# Shaping a nanobody against an archaeal sigma-70 region 4 protein

The target is an archaeal protein containing an RNA polymerase sigma-70 region 4 domain. Its modelled binding site is a largely helical surface, rich in leucines, that extends onto a loop near the C terminus.

Target sequence: MVLSPTKRYLIELFHKHKLTYEQVGKYSGIPAERIKAIKKGETPTDEETTRLKQLSFSLSELLQKDTGETMD

Starting nanobody: EVQLVESGGGLVQPGGSLTLSCAASGFTFEYYIMAWYRQAPGKKRELVAGINPLGRTEYMDSVKGRFTISRDNAKNSVYLQMNSLRAEDTAVYYCAARNVVSSRYRYWGQGTLVTVSS

Predicted structure:
């Protein structure tokens, strides 16, 4: 069975990056109880999916190019 | 208030070593990706090394095997050990911090100058 993209990001966060529900919640800004509900099969919003995707990518990709022109 | 304060820069001969330090305050350090950038005169700033909150590191190709980034979450500090220094490593080195859900390094230090010269 093909997992939803959001479930794949959660699996990476929990198993590849070894995060707890509370860490995923704090990093993503999604309440931990909501993370649990999504993991159990509730449909995430587009915003929740975007935040979980960005979190997973940011923990994996450290050398993102930044021009150094922005100082804020 | 967020502060990143670099130290440890100086003049060193080719083949020498330096350790740069960056002390951070004003944010929850353990939830930030930390990086070292450098900028040589007349060149664009470039990303040298990065370390995520979980300890995973990555390096630009030209410094692999010579530079080691590390962090100490208890001291809110990140370090760059620079060995086998070359003239092309001469630059101002900047400590930078990026929240794990952001694509941009928002916080920057003042920089510390490293000069590699005979």
């Amino acid at each position: 069975m093909v997992l939803s993209p959001t479930k794949r990001y959660l699996i990476e966060l929990f198993h590849k990056h070894k995060l707890t529900y509370e860490q995923v919640g704090k990093y993503s800004g999604i309440p931990a109880e909501r993370i649990k509900a999504i993991k159990k099969g509730e449909t995430p919003t587009d915003e929740e999916t975007t935040r979980l995707k960005q979190l997973s990518f940011s923990l994996s990709e450290l050398l993102q190019k930044d021009t150094g022109e922005t100082m804020d | 208030e967020v502060q990143l304060v670099e130290s440890g820069g100086g003049l060193v001969q080719p083949g020498g070593s330096l350790t740069l330090s960056c002390a951070a305050s004003g944010f929850t350090f353990e939830y930030y990706i930390m990086a070292w950038y450098r900028q040589a005169p007349g060149k664009k700033r470039e990303l040298v090394a990065g370390i995520n909150p979980l300890g995973r590191t990555e390096y630009m190709d030209s410094v692999k095997g010579r530079f080691t980034i590390s962090r100490d979450n208890a001291k809110n500090s990140v370090y760059l050990q620079m060995n086998s220094l070359r003239a092309e490593d001469t630059a101002v080195y900047y400590c930078a911090a990026r929240n794990v859900v952001s694509s941009r390094y928002r916080y920057w230090g003042q920089g510390t100058l490293v000069t590699v010269s005979s």

All structures and binding effects here are computed, not measured. Numbering is sequential along each chain, with no antibody scheme. Mutations are always in the nanobody, and each variant is built on and compared with the baseline, the best design so far.

## CDR2 and CDR3 around the target's Ser58

The first variant is E58G/S103P. In CDR2, Glu58 lies against target Leu62 and Leu63 and hydrogen-bonds to their backbone, while Ser103 in CDR3 grazes target Gln54 and Gln64. The pair is expected to strengthen the complex and becomes the baseline.

Both new residues make only marginal contact, and nanobody Arg104 and Trp108 lose their packing on target Thr70 and Met71. The contacts do not explain the gain, though removing a charge from beside two leucines may help.

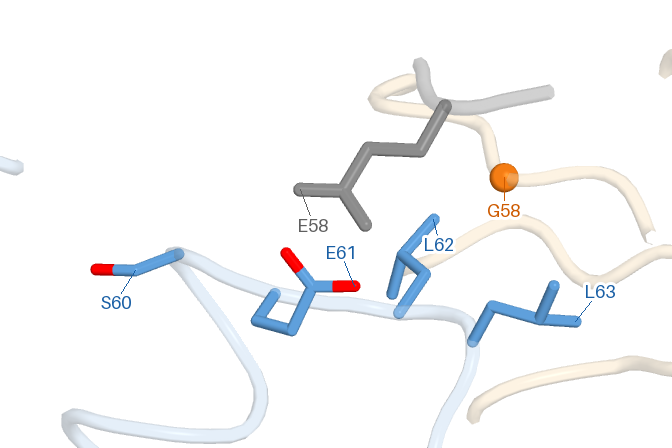
E58G beside target Leu62 and Leu63, with the old side chain gray, the new residue orange and target residues blue. Only one of the repeated predictions is pictured each time, with dashes for its possible hydrogen bonds; the text counts only contacts that most of the models share.

R98N/V100I alters two CDR3 residues. Arg98 hydrogen-bonds to target Ser58; Val100 nestles against target Tyr27, Leu55 and Ser58, and its backbone also bonds to that serine. The predicted effect is weaker binding. No reliable pose emerges. Asparagine may be too short or isoleucine too large, but the two cannot be separated.

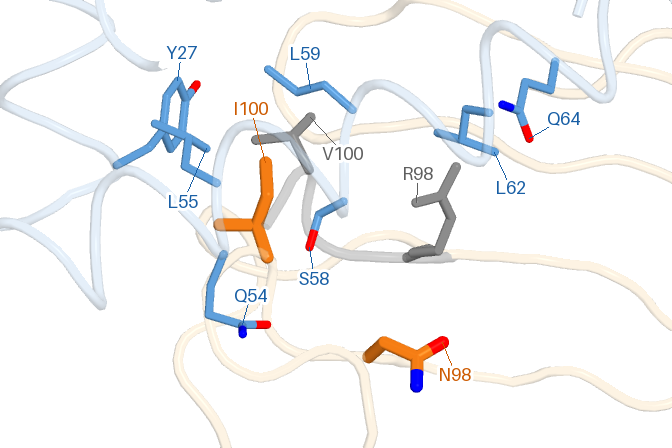
R98N/V100I with target Tyr27, Leu55 and Ser58.

V100T keeps the shape of that valine but replaces a methyl with a hydroxyl. Once it is made, the modelled interaction is undermined. Thr100 retains the contact with target Leu55 and the bond to Ser58, but trades packing on Tyr27 for a hydrogen bond to its backbone. Nanobody Ile33 also loses target Leu62. The new bond probably cannot repay the lost nonpolar packing.

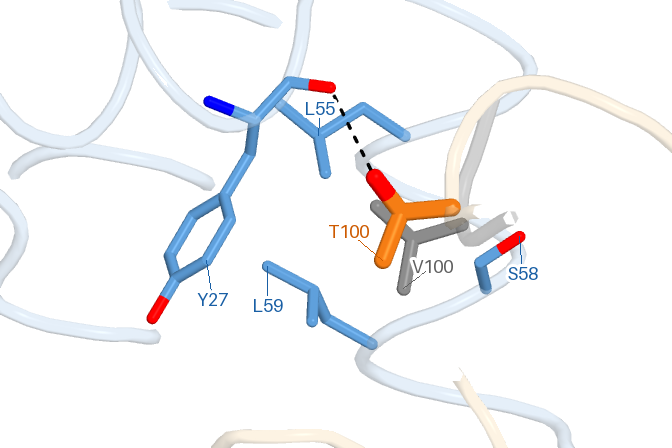
V100T among target Tyr27, Leu55 and Ser58.

## The rim near the target's Lys26 and Gln54

Y31W/S102H enlarges CDR1's Tyr31, which rests on target Lys26 and Tyr27, and CDR3's Ser102, which brushes target Gln54. These mutations are expected to weaken the complex. Both residues keep the same partners, so the contacts offer no clear cause.

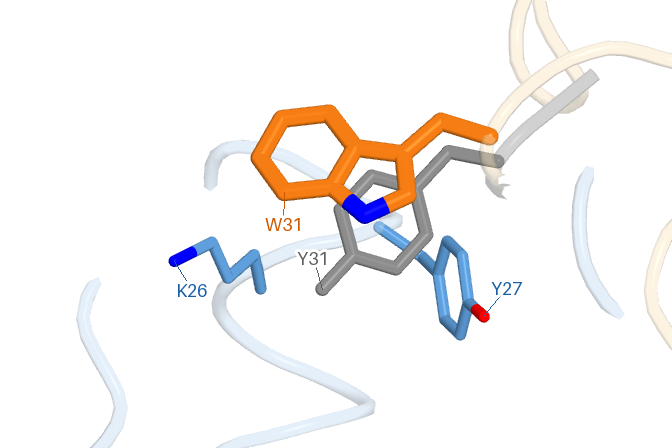
Y31W against target Lys26 and Tyr27.

P103S restores the original serine where the proline skims target Gln54. This leaves predicted binding about as it is, and the baseline keeps Pro103. The pose shifts, Ser103 lightly touches target Gln54 and Met71, and nanobody Ile33 and Asn52 stop packing on target Leu62. Since this variant carries only E58G, that mutation probably accounts for the earlier gain.

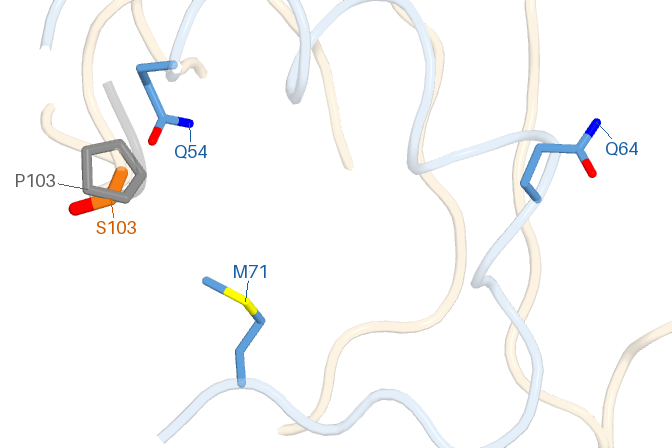
P103S near target Gln54, Gln64 and Met71.

## The helical face and adjoining loop

L54V/V100Y shortens CDR2's Leu54, which contacts target Leu59, and puts a ring where Val100 meets target Tyr27, Leu55 and Ser58. With both in place, the computed interaction is severely undermined. The nanobody cannot be placed with confidence. Crowding by tyrosine is plausible, although the shorter residue at 54 may contribute.

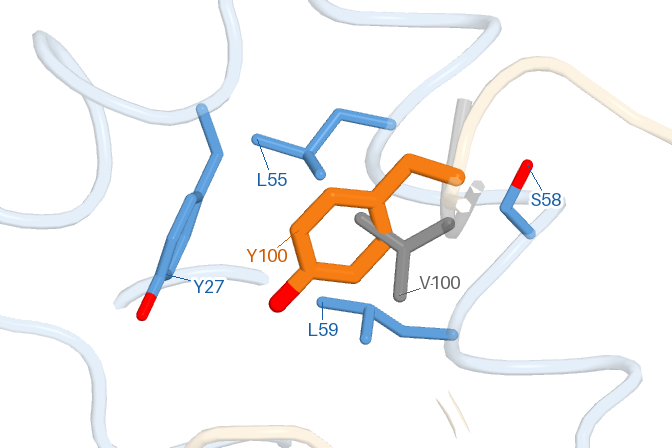
V100Y with target Tyr27, Leu55, Ser58 and Leu59.

Y59R/R98Y changes CDR2's Tyr59, which hardly reaches target Leu63, and the arginine that bonds to target Ser58. The complex is expected to weaken. There is no dependable pose to inspect. Both variants replacing Arg98 fare worse, hinting that its bond matters, but neither isolates it.

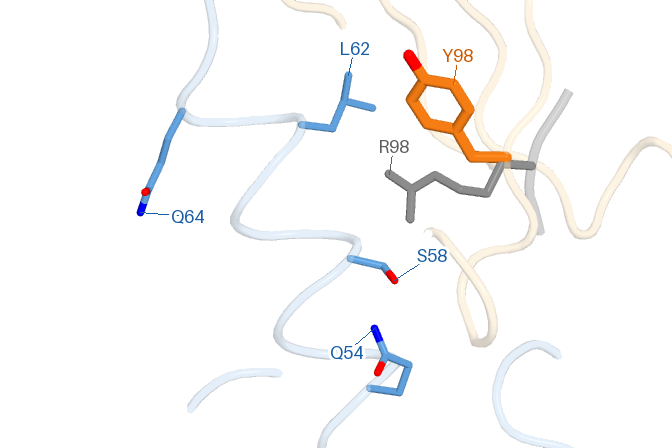
R98Y near target Gln54, Ser58 and Leu62.

I33W replaces the CDR1 isoleucine that sits against target Ser58 and Leu62. Its effect, in the prediction, is to weaken binding. The placement becomes uncertain, perhaps because an indole needs more room than this position offers.

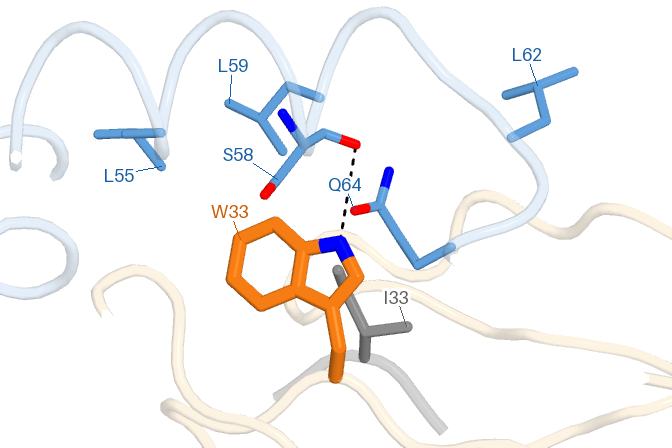
I33W facing target Ser58, Leu59 and Leu62.

V101H changes a CDR3 valine that lies on target Ser28 and Arg51. Once histidine is there, the modelled interaction is much weaker. No convincing pose is found; a larger, more polar ring presumably fits poorly against these helices.

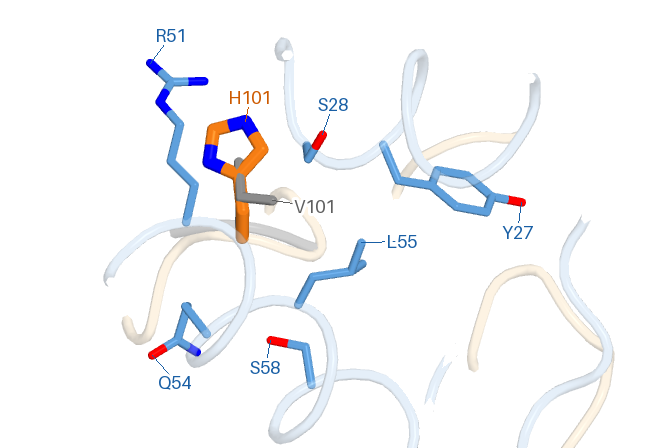
V101H beside target Ser28, Arg51 and Leu55.

N52K/V100N combines a polar replacement for Val100 with a change to CDR2's Asn52, which hydrogen-bonds to the backbone of target Ser58 and Leu59 and touches Leu59 and Leu62. The pair is expected to weaken the complex greatly. Its geometry is unresolved. Lysine could disrupt the backbone bonds and asparagine could spoil the valine's nonpolar packing, so either may be responsible.

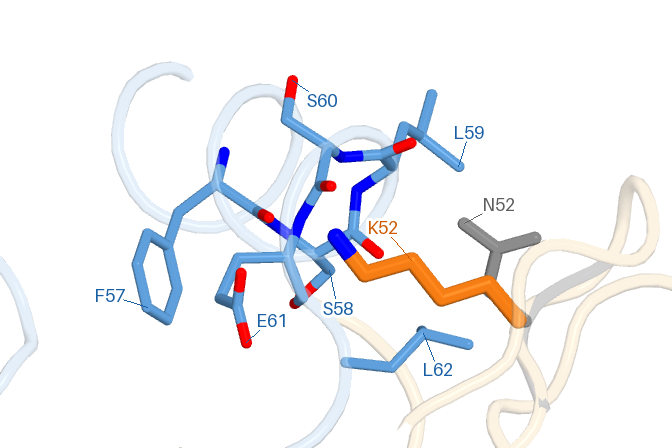
N52K laid onto the earlier design's pose, with target Ser58, Leu59 and Leu62.

I33V trims one carbon from the isoleucine that contacts target Ser58 and Leu62. The predicted result is stronger binding, and this variant becomes the baseline. Val33 only just reaches target Ser58, so added contact is not the reason. Taken with I33W, this suggests that less bulk here lets neighbouring residues settle more comfortably.

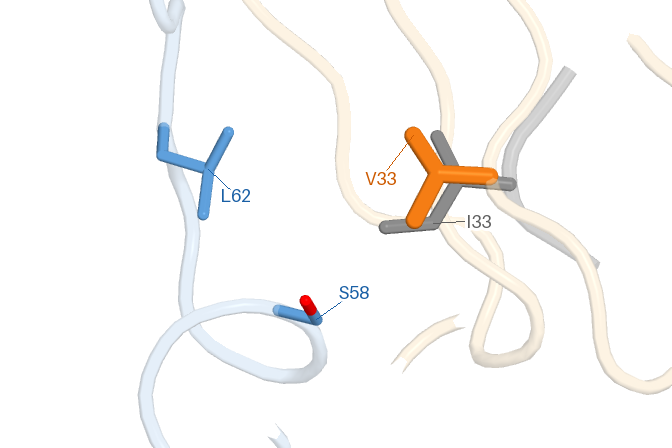
I33V beside target Ser58 and Leu62.

## The flanks at the target's His17 and Tyr27

R56Y/Y105N replaces CDR2's Arg56, which hydrogen-bonds to target His17 and the backbone of Leu59, and CDR3's Tyr105, which grazes target Asp66. Once both are changed, the computed interaction is far weaker. No trustworthy pose remains. Losing the arginine's bonds is a likely cause, though Tyr105 might also support the shape of its own loop.

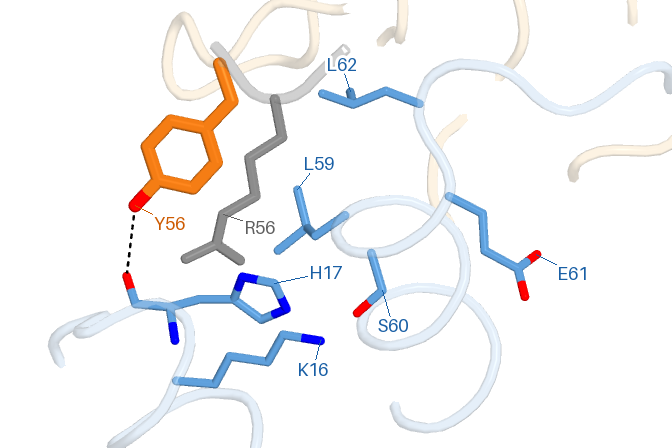
R56Y near target Lys16, His17 and Leu59.

Y31L puts an aliphatic side chain in place of the ring resting on target Lys26 and Tyr27. It is expected to strengthen the complex and joins the baseline. Leu31 has the same partners, so the contacts alone do not explain this. Leucine may fit the lysine's hydrocarbon stem and the adjacent ring more neatly, consistent with the poorer showing of the tryptophan-containing variant.

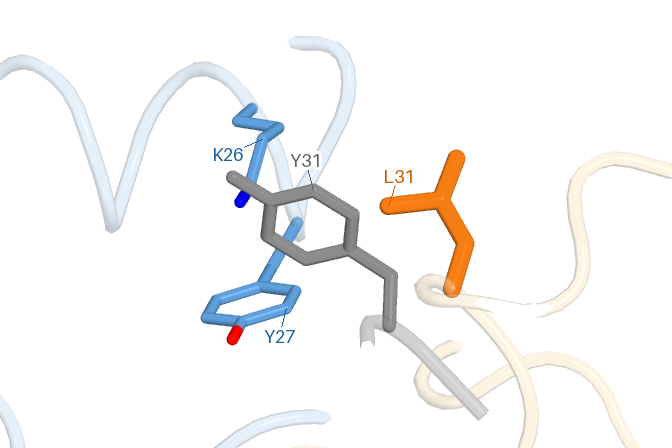
Y31L against target Lys26 and Tyr27.

## Contacts at the target's Arg51 and Leu59

V101A shrinks the valine that spans target Ser28 and Arg51. The modelled effect is to weaken binding. Ala101 keeps only Arg51; nanobody Val100 also loses its packing on target Ser58, and Ser102 its backbone bond to target Gln54. With histidine also disfavored, valine seems to supply the size that seats this stretch of CDR3.

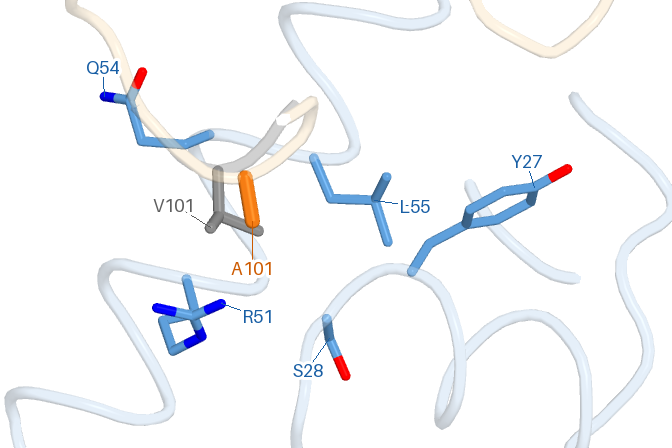
V101A with target Ser28, Arg51 and Gln54.

N52D turns the amide that bonds to the backbone of target Ser58 and Leu59 into a carboxylate. With that change, the predicted interaction is badly undermined. Asp52 still touches target Leu59 but makes neither bond, and the pose shifts. Nanobody Arg56 loses its bond to target Leu59 while gaining contact with His17, and the CDR3 valines rearrange their packing. Aspartate cannot donate hydrogen bonds to backbone carbonyls, which probably explains why so similar a shape is no substitute.

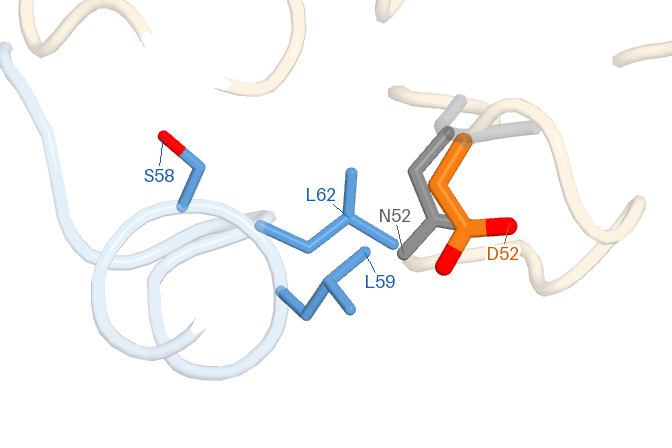
N52D beside target Ser58, Leu59 and Leu62.

R56F changes only the arginine that bridges target His17 and Leu59. It is expected to weaken the complex. Phe56 makes glancing contact with target His17, Leu59 and Leu62 and forms no hydrogen bonds. Despite the nearby leucines, this position appears to prefer a long polar donor.

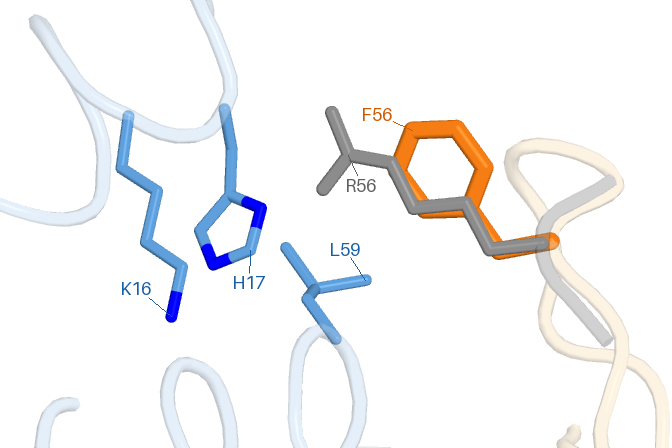
R56F near target Lys16, His17 and Leu59.

## The whole interface

The best design carries Y31L/I33V/E58G/S103P. It is predicted to bind far better than the starting nanobody, with moderate confidence in the modelled interface.

Final nanobody: EVQLVESGGGLVQPGGSLTLSCAASGFTFELYVMAWYRQAPGKKRELVAGINPLGRTGYMDSVKGRFTISRDNAKNSVYLQMNSLRAEDTAVYYCAARNVVSPRYRYWGQGTLVTVSS

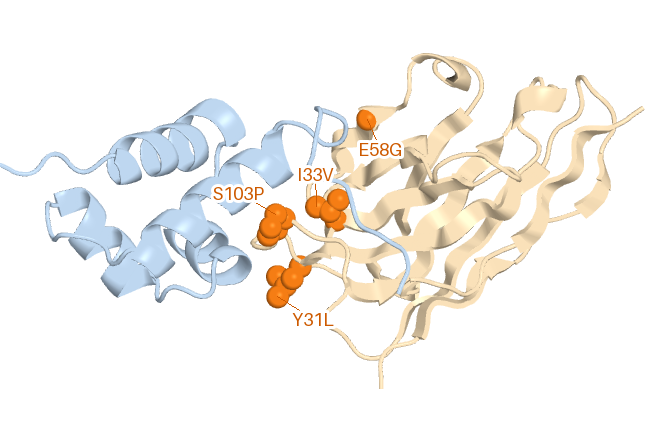
The final complex, with the target pale blue, the nanobody pale orange and side chains that differ from the start as orange spheres.

The predictions favor compact nonpolar side chains against this target's helices: nanobody Val100 on target Tyr27, Leu55 and Ser58, Val101 on target Ser28 and Arg51, and Leu31 on target Lys26 and Tyr27. Alongside them, they favor hydrogen-bond donors: nanobody Asn52 for the target backbone at Ser58 and Leu59, Arg56 for target His17 and Leu59 and, less certainly, Arg98 for target Ser58.

Smaller residues are preferred at nanobody positions 33 and 58, even at the cost of contacts, while 103 accepts proline or serine. The predictions argue against rings at 33, 56 or 101, a polar side chain at 100, trimming 101 to alanine, and a negative charge at 52.